# Tuning a minibinder against an Acetobacter HigA antidote protein

The target was a HigA family addiction module antidote protein from Acetobacter.

Target sequence: MKSELVARGLTGSRLAMHLQVPANRISQIIRGDRSITADTAIRLGIFFKNPPEFWFKLQTNYELAIARITHEETINKTVLTVAFIVKKVLAKDELPFFNGILPPS

Starting binder: DELEKVFKKMLAILSSGEPSEEKERMKKLLLKMRKDERHRIMIELLLQQSKEEGMSEEEFINMFLSFLRIIAFAEEEEEEEEEEEEEEEESQ

In silico complex, binder last:
């Protein structure tokens, strides 16, 4: 179904008024600075004719994405460091540490 | 890149038809969002979820342009209050 007229027919102020959510709150939500509450999810669902679960899931997925980026940076530093050390010790024939187990006497 | 294709389509829509101050503000905001990693993550997730729910690309674009319209309004209010400090982040 094609409908460009639906998207262009409303001003931002009017959309916020119909949504019953302050325009600033919408900005904060999309920027990731504010959580989507169940109440807001229901309001968005009514307005956009989406199930409220759509918006609640968006919040969850966003939080997971951010956590992975933040933890991935920390995890990458830690895991890469440990994995790098373990890989260097185990895989390189230049380091006799791997063979030190074999000739324990 | 799917997200980049969607950005280009939204920019084309905002550049077509009758020009308006609202469209111009939306276009500026969209370009800022295109450069900002947090916005890109949110928009990409919204796109992926829309596809999972069976929403067409056109339906997604219409929904997001509605958000953009709201956000452009809210950002104009902030810009009026903190113009010089915010200007450094925008201008590069």
């Amino acid at each position: 179904m094609k409908s460009e007229l639906v998207a262009r027919g409303l001003t931002g102020s009017r959309l916020a008024m119909h949504l019953q959510v302050p325009a600033n709150r919408i900005s904060q939500i999309i920027r990731g600075d504010r959580s989507i509450t169940a109440d807001t999810a229901i309001r968005l669902g009514i307005f956009f004719k989406n199930p409220p679960e759509f918006w609640f899931k968006l919040q969850t997925n966003y939080e997971l994405a951010i956590a992975r980026i933040t933890h991935e940076e920390t995890i990458n530093k830690t895991v890469l460091t440990v994995a790098f050390i373990v890989k260097k010790v185990l895989a390189k024939d230049e380091l006799p540490f791997f063979n030190g187990i074999l000739p324990p006497s | 890149d799917e997200l980049e294709k969607v950005f280009k389509k939204m920019l084309a829509i905002l550049s077509s038809g009758e020009p308006s101050e609202e469209k111009e503000r939306m276009k500026k905001l969209l370009l800022k969002m295109r450069k900002d990693e947090r916005h890109r993550i949110m928009i990409e997730l919204l796109l992926q979820q829309s596809k999972e729910e069976g929403m067409s690309e056109e339906e997604f674009i219409n929904m997001f342009l509605s958000f953009l319209r709201i956000i452009a309004f809210a950002e104009e209010e902030e810009e009026e209050e903190e113009e010089e400090e915010e200007e450094e982040e925008e201008s590069q």

All structures and effects on binding described here were computed with a model, not measured.

## Helix 3 and the interface rim

The first mutant changed binder Ile41 to Trp and Asn62 to Pro. Ile41 lay against target Tyr62 and Ile69, while Asn62 had no stable partner on the target. Predicted affinity decreased sharply, and the binder could no longer be placed reliably. Proline may have disrupted helix 4, or tryptophan may have been too bulky.

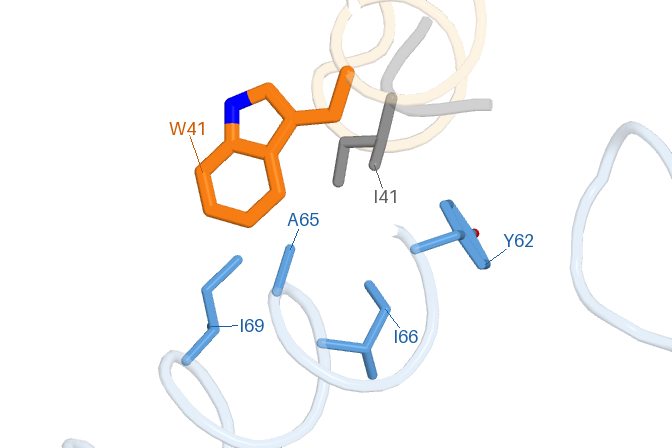
Ile41 to Trp, with the old side chain gray, the new one orange, and target Tyr62, Ala65, Ile66 and Ile69 blue. Each close-up shows one of several predicted models, with close polar atoms joined by dashes; the discussion ignores those that don't recur across predictions.

Next came Gln49 to Arg and Glu58 to Asp. Binder Gln49 touched target Phe54, Lys57 and Leu58, hydrogen bonding to the backbone there and to Asn61; Glu58 made no lasting contact. The ranking hardly moved. Arg49 kept the packing without the hydrogen bonds and brought its charge near target Lys57, costs perhaps offset by binder Ser50 reaching target Phe54.

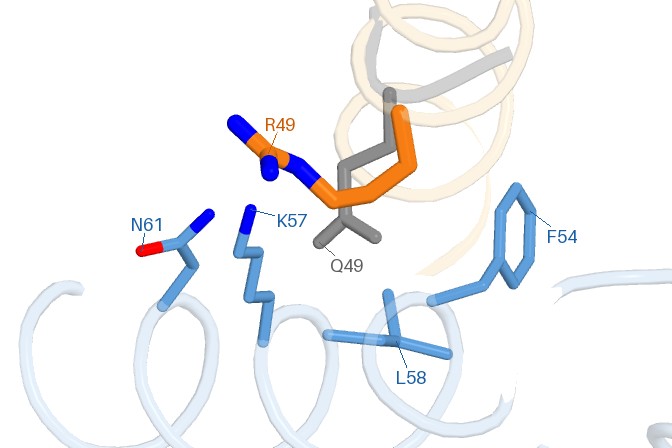
Gln49 to Arg beside target Phe54, Lys57, Leu58 and Asn61.

Ile13 to Glu was paired with Phe73 to Ala. Of the old residues, only Phe73 consistently met the target, at Ser13. This mutant outperformed the starting design in silico and became the reference, the design on which further changes were made. Ala73 sat against target Gly12, and binder Phe64 replaced Ile71 on target Ile30. A small side chain may fit better there, although Glu13, still without a target partner, could also have contributed.

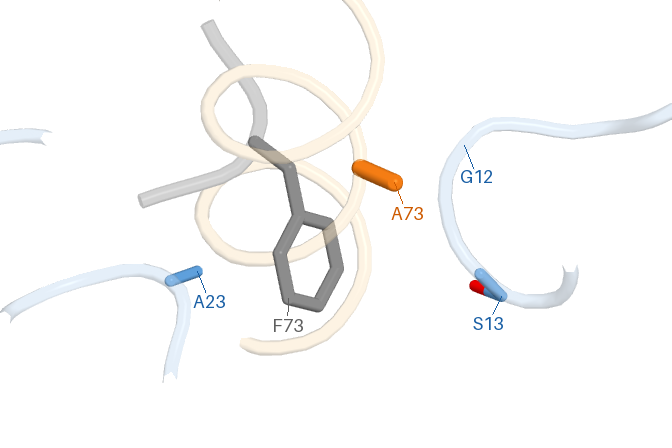
Phe73 to Ala near target Gly12, Ser13 and Ala23.

Binder Glu52, which formed a salt bridge with target Lys57, was changed to Ala. Predicted affinity was essentially unchanged, and the reference stood. Alanine made no replacement contact, suggesting that the bridge was worth little, as is common for ion pairs exposed to water.

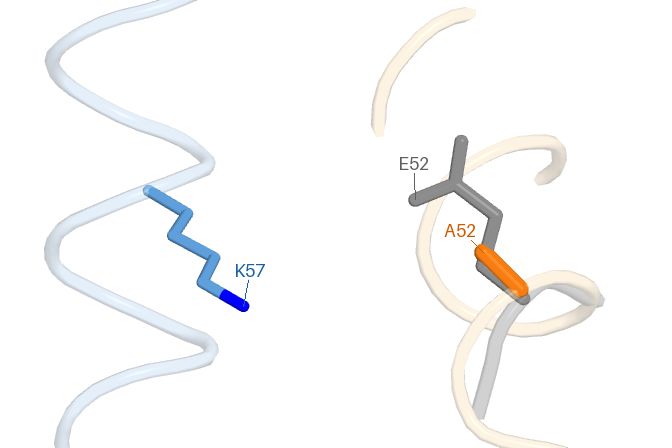
Glu52 to Ala opposite target Lys57.

## The hydrophobic centre and its neighbours

One mutant combined Met42 to Lys, Leu46 to Phe, Met63 to Leu and Phe67 to Ile. Together, the original side chains covered a hydrophobic target surface including Ile30, Phe48, Trp55 and Leu58. The modelled interaction got much weaker. Lys42 hydrogen bonded to the backbone of target Ile29 but left Ile30 and Leu58, while Ile67 fell short of target Ile26 and Leu44. A charge on this greasy patch was a plausible cause, though no change was isolated.

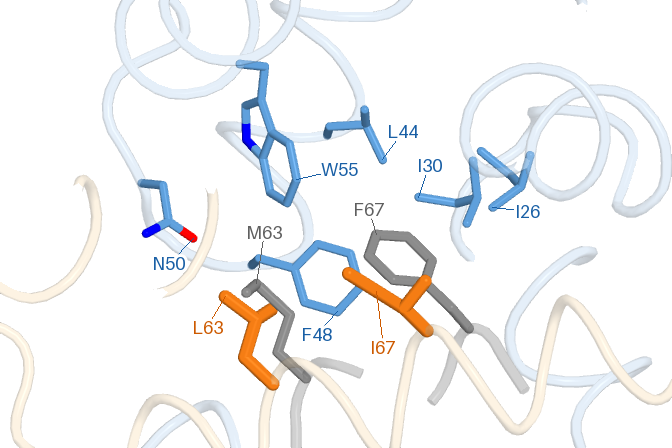
Phe67 to Ile and Met63 to Leu among target Ile26, Ile30, Leu44, Phe48 and Trp55.

Another brought Glu22 to Asp, Arg38 to Leu, Met63 to Ile and Ile70 to Arg. Glu22 hydrogen bonded to the target's Gly12 backbone, and Arg38 grazed its Arg31 and Tyr62. Met63 rested on target Phe48 and Trp55, and Ile70 among target Leu15, Ala16, Ala23 and Ile26. This combination ranked far worse, with no dependable bound arrangement. Arginine in the nonpolar pocket was a reasonable suspect, since burying a charge is costly.

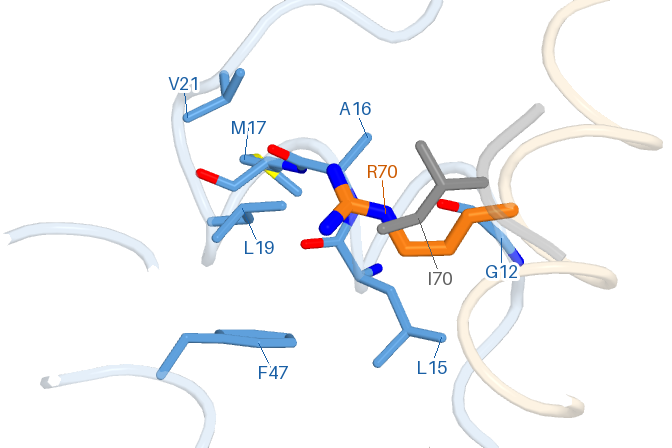
Ile70 to Arg, overlaid on the reference pose, near target Leu15, Ala16 and Leu19.

Gln49 to Val replaced the binder glutamine that hydrogen bonded to target Asn61 and the backbone of Phe54 and Leu58. Predicted affinity increased, making this the new reference. Val49 leaned on target Phe54 and Lys57, and binder Met55 also reached the Phe54 ring. Compact nonpolar packing apparently served better here than a longer glutamine or arginine.

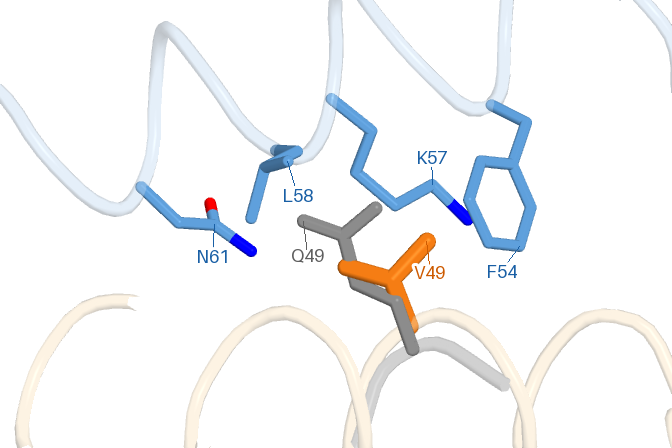
Gln49 to Val with target Phe54, Lys57, Leu58 and Asn61.

Ile70 to Tyr altered the binder residue in the pocket lined by target Leu15, Ala16, Ala23 and Ile26. The mutant underperformed badly in silico. Tyrosine kept those neighbours, added target Leu19 and hydrogen bonded to the Val21 backbone, but binder Phe64 and Arg69 lost their hold on target Ile30 and Leu15, respectively. The large ring probably shifted the seating of helix 4.

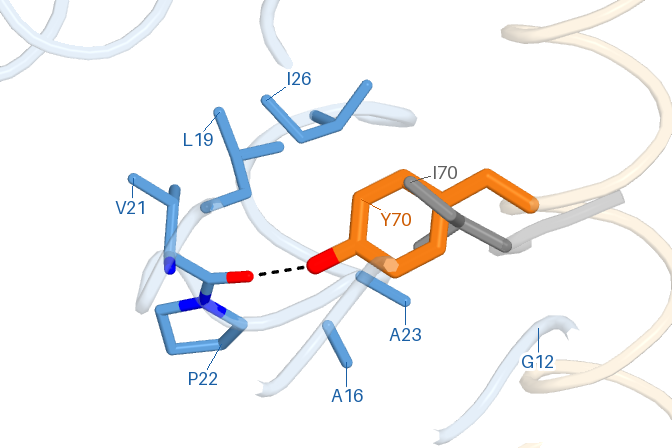
Ile70 to Tyr amid target Ala16, Leu19, Val21, Ala23 and Ile26.

Ile41 to Val, Leu46 to Val, Glu53 to Asn and Met55 to Ile came together. Ile41 touched target Tyr62; the others all met target Phe54, with Glu53 also pairing with Lys57. Predicted affinity was far lower. Val41 lost contact, Val46 retained only target Leu58, the salt bridge vanished, and binder Glu59 approached the similarly charged target Glu4. The shorter side chains likely left the aromatic surface poorly covered.

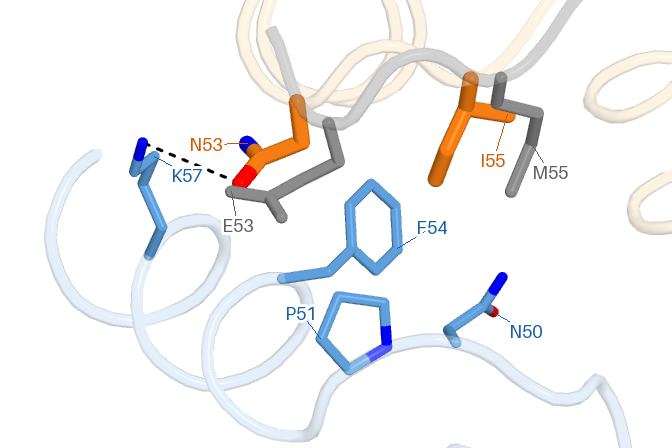
Glu53 to Asn and Met55 to Ile by target Asn50, Pro51, Phe54 and Lys57.

The following mutant carried Leu46 to Phe and Phe67 to Tyr. Leu46 lay on target Phe54, Trp55 and Leu58, and Phe67 on target Ile26, Ile30, Leu44, Phe48 and Trp55. It ranked far below the reference. Phe46 added target Ile30, but Tyr67 lost Leu44 and Phe48, and binder Met63 came off target Trp55. Crowding at 46 or a hydroxyl in nonpolar surroundings at 67 could have been responsible.

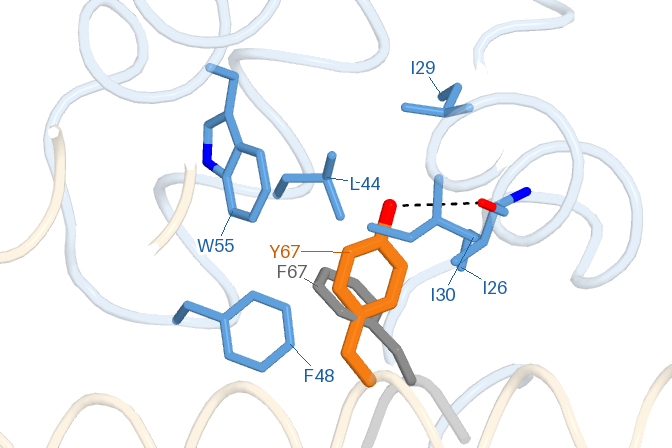
Phe67 to Tyr facing target Ile26, Ile30, Leu44, Phe48 and Trp55.

## Helix 4 and the patch around target Phe54

Val49 to Ile and Glu53 to Lys were combined with Ser66 to Asn and Ile70 to Met. Val49 and Glu53 contacted target Phe54 and Lys57, Ser66 touched target Phe48, and Ile70 filled its pocket. The modelled interaction weakened greatly. Lys53 could not keep the salt bridge, Asn66 moved to target Leu15, and Met70 traded target Ala23 and Ile26 for Gly12 and Leu19. Both the charge reversal and the altered pocket fit may have mattered.

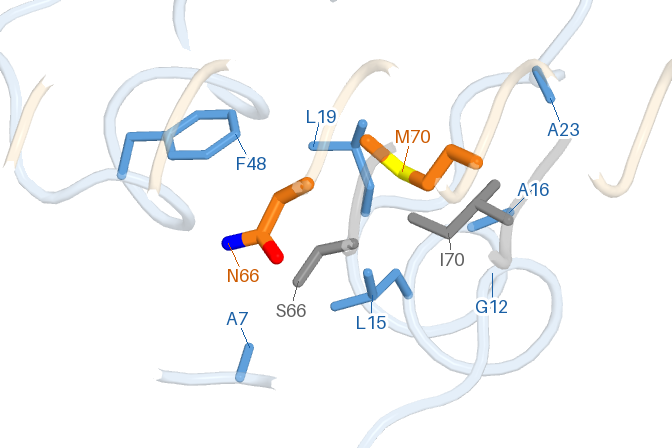
Ile70 to Met and Ser66 to Asn near target Leu15, Ala16, Leu19 and Phe48.

Arg69 to Ala trimmed a binder side chain resting on target Leu15. The mutant ranked about level with the reference and was not kept. Ala69 only brushed target Gly12 and Leu15, and binder Ile70 slipped off target Ile26, yet the arginine seemed dispensable.

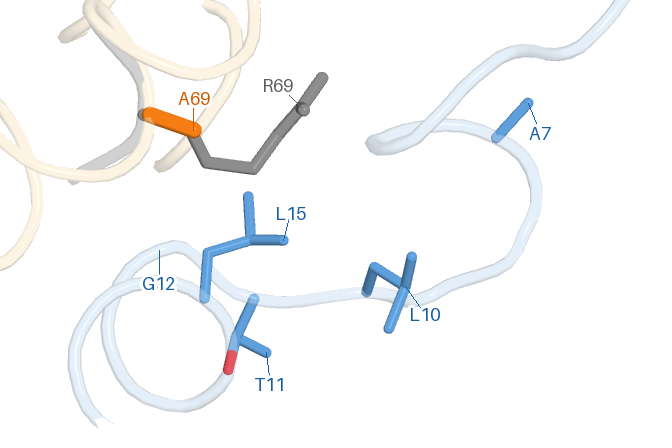
Arg69 to Ala alongside target Leu10, Thr11, Gly12 and Leu15.

Ser50 to Trp accompanied Glu77 to Arg. Ser50 adjoined target Phe54, and Glu77 hydrogen bonded to target Ser13. Predicted affinity decreased. Trp50 still met Phe54, but binder Glu53 lost that ring, Met63 left target Trp55, and Arg77 scarcely reached target Ser13. Tryptophan may have displaced its neighbours, with the missing hydrogen bond another possible cost.

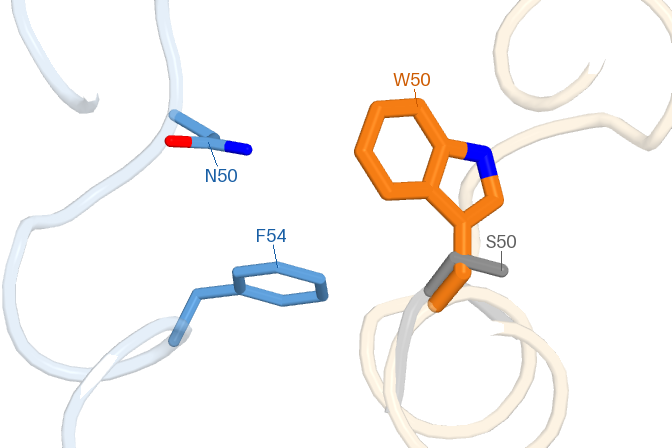
Ser50 to Trp next to target Asn50 and Phe54.

Then came Leu29 to Ala, Ser66 to Phe, Phe67 to Leu and Arg69 to Ala. Leu29 had no regular target contact, Ser66 touched target Phe48, Phe67 sat in the hydrophobic centre, and Arg69 lay on target Leu15. The modelled interaction got stronger, and all four changes entered the reference. Phe66 spanned target Val6, Leu15 and Phe48, whereas Leu67 kept only Phe48. Binder Ala69, Glu13 and Glu22 gained target Val6, Ser3 and Thr11, respectively. Moving the aromatic ring from 67 to 66 plausibly extended packing toward the target's N-terminus, though the gain belonged to the set.

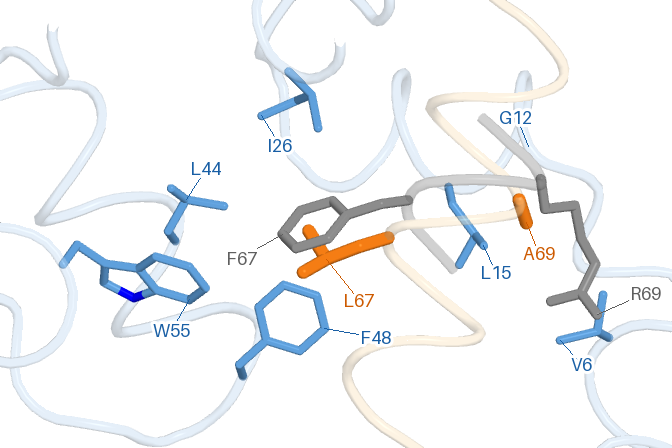
Phe67 to Leu and Arg69 to Ala with target Val6, Leu15, Phe48 and Trp55.

Binder Ile71, in contact with target Ser27 and Ile30, was changed to Val. Predicted affinity held about steady, and the reference kept isoleucine. Valine reached both partners, so the extra methyl group probably added little.

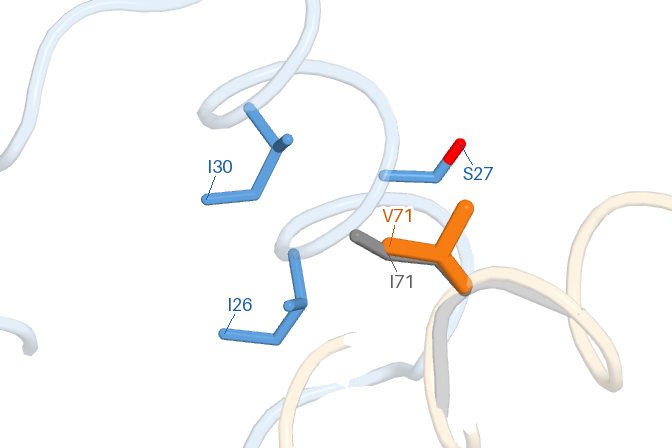
Ile71 to Val against target Ile26, Ser27 and Ile30.

## Helix 2 and the flank around target Tyr62

Glu22 to Arg, Leu45 to Glu, Glu52 to Leu and Glu58 to Arg formed another mutant. Glu22 contacted target Val6, Thr11 and the Gly12 backbone, and Leu45 covered target Asn61 and Tyr62. Glu52 paired with target Lys57, while Glu58 skimmed target Lys2. The mutant ranked much worse, and its placement on the target was uncertain. With no new contacts to interpret, the charge reversal at 22 and the acid at 45 remained only candidate causes.

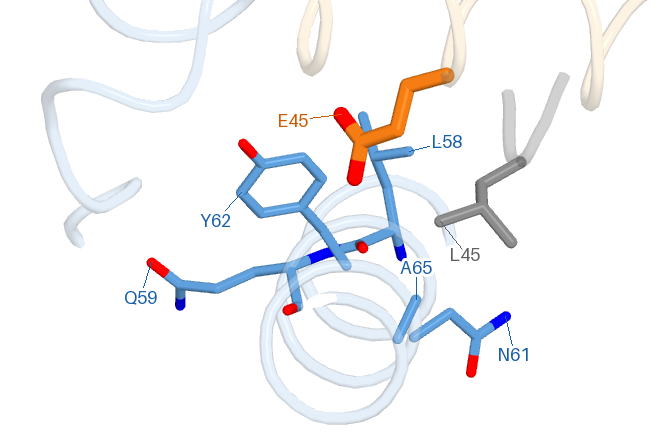
Leu45 to Glu, overlaid on the reference pose, near target Leu58, Asn61 and Tyr62.

Glu22 to Val was joined by Arg38 to Pro, Ile41 to Val and Glu53 to Asp. Glu22 held the target's Gly12 backbone, and Arg38 by now paired with target Asp33 and hydrogen bonded to Tyr62 and the backbone of Arg31 and Gly32. Ile41 touched target Tyr62, and Glu53 target Phe54 and Lys57. Predicted affinity was lower. Val41 and Asp53 preserved their contacts, but Val22 shifted to target Ala7, Pro38 made only glancing contact, and binder Glu78 lost its salt bridge to target Arg31. Losing these polar links was the likely cost.

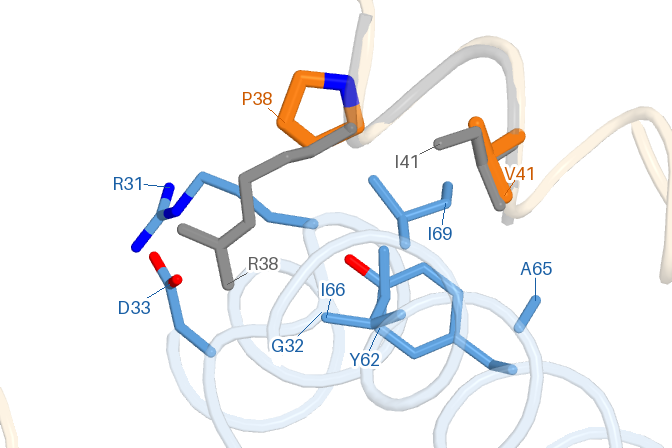
Arg38 to Pro and Ile41 to Val by target Arg31, Gly32, Asp33 and Tyr62.

## The whole interface

The best design carried Ile13 to Glu, Leu29 to Ala, Gln49 to Val, Ser66 to Phe, Phe67 to Leu, Arg69 to Ala and Phe73 to Ala. It ranked far better than the start, with a confidently predicted interface.

Final binder: DELEKVFKKMLAELSSGEPSEEKERMKKALLKMRKDERHRIMIELLLQVSKEEGMSEEEFINMFLFLLAIIAAAEEEEEEEEEEEEEEEESQ

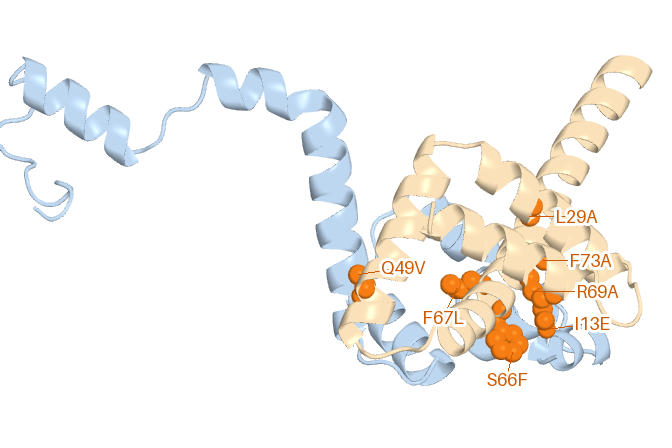
The final complex, with the target pale blue, the binder pale orange and the changed side chains as orange spheres.

The predictions favored a closely fitted hydrophobic face on binder helices 3 and 4. Met42, Leu45, Leu46 and a compact Val49 covered target Ile30, Phe54, Leu58 and Tyr62. Met63, an aromatic Phe66 and Leu67 gathered around target Phe48, while Ile70 filled the pocket by target Leu15 and Ala23. At the edges, the model appeared to prefer binder Glu22 and Arg38, both able to hydrogen bond to the target backbone, and it tolerated smaller residues at 52, 69, 71 and 73.

The clearest thing to avoid was tyrosine at binder position 70, which alone greatly lowered predicted affinity despite reaching further. Combined changes also argued, less directly, against charges at 42, 45 or 70, resizing Leu46, and proline within these helices.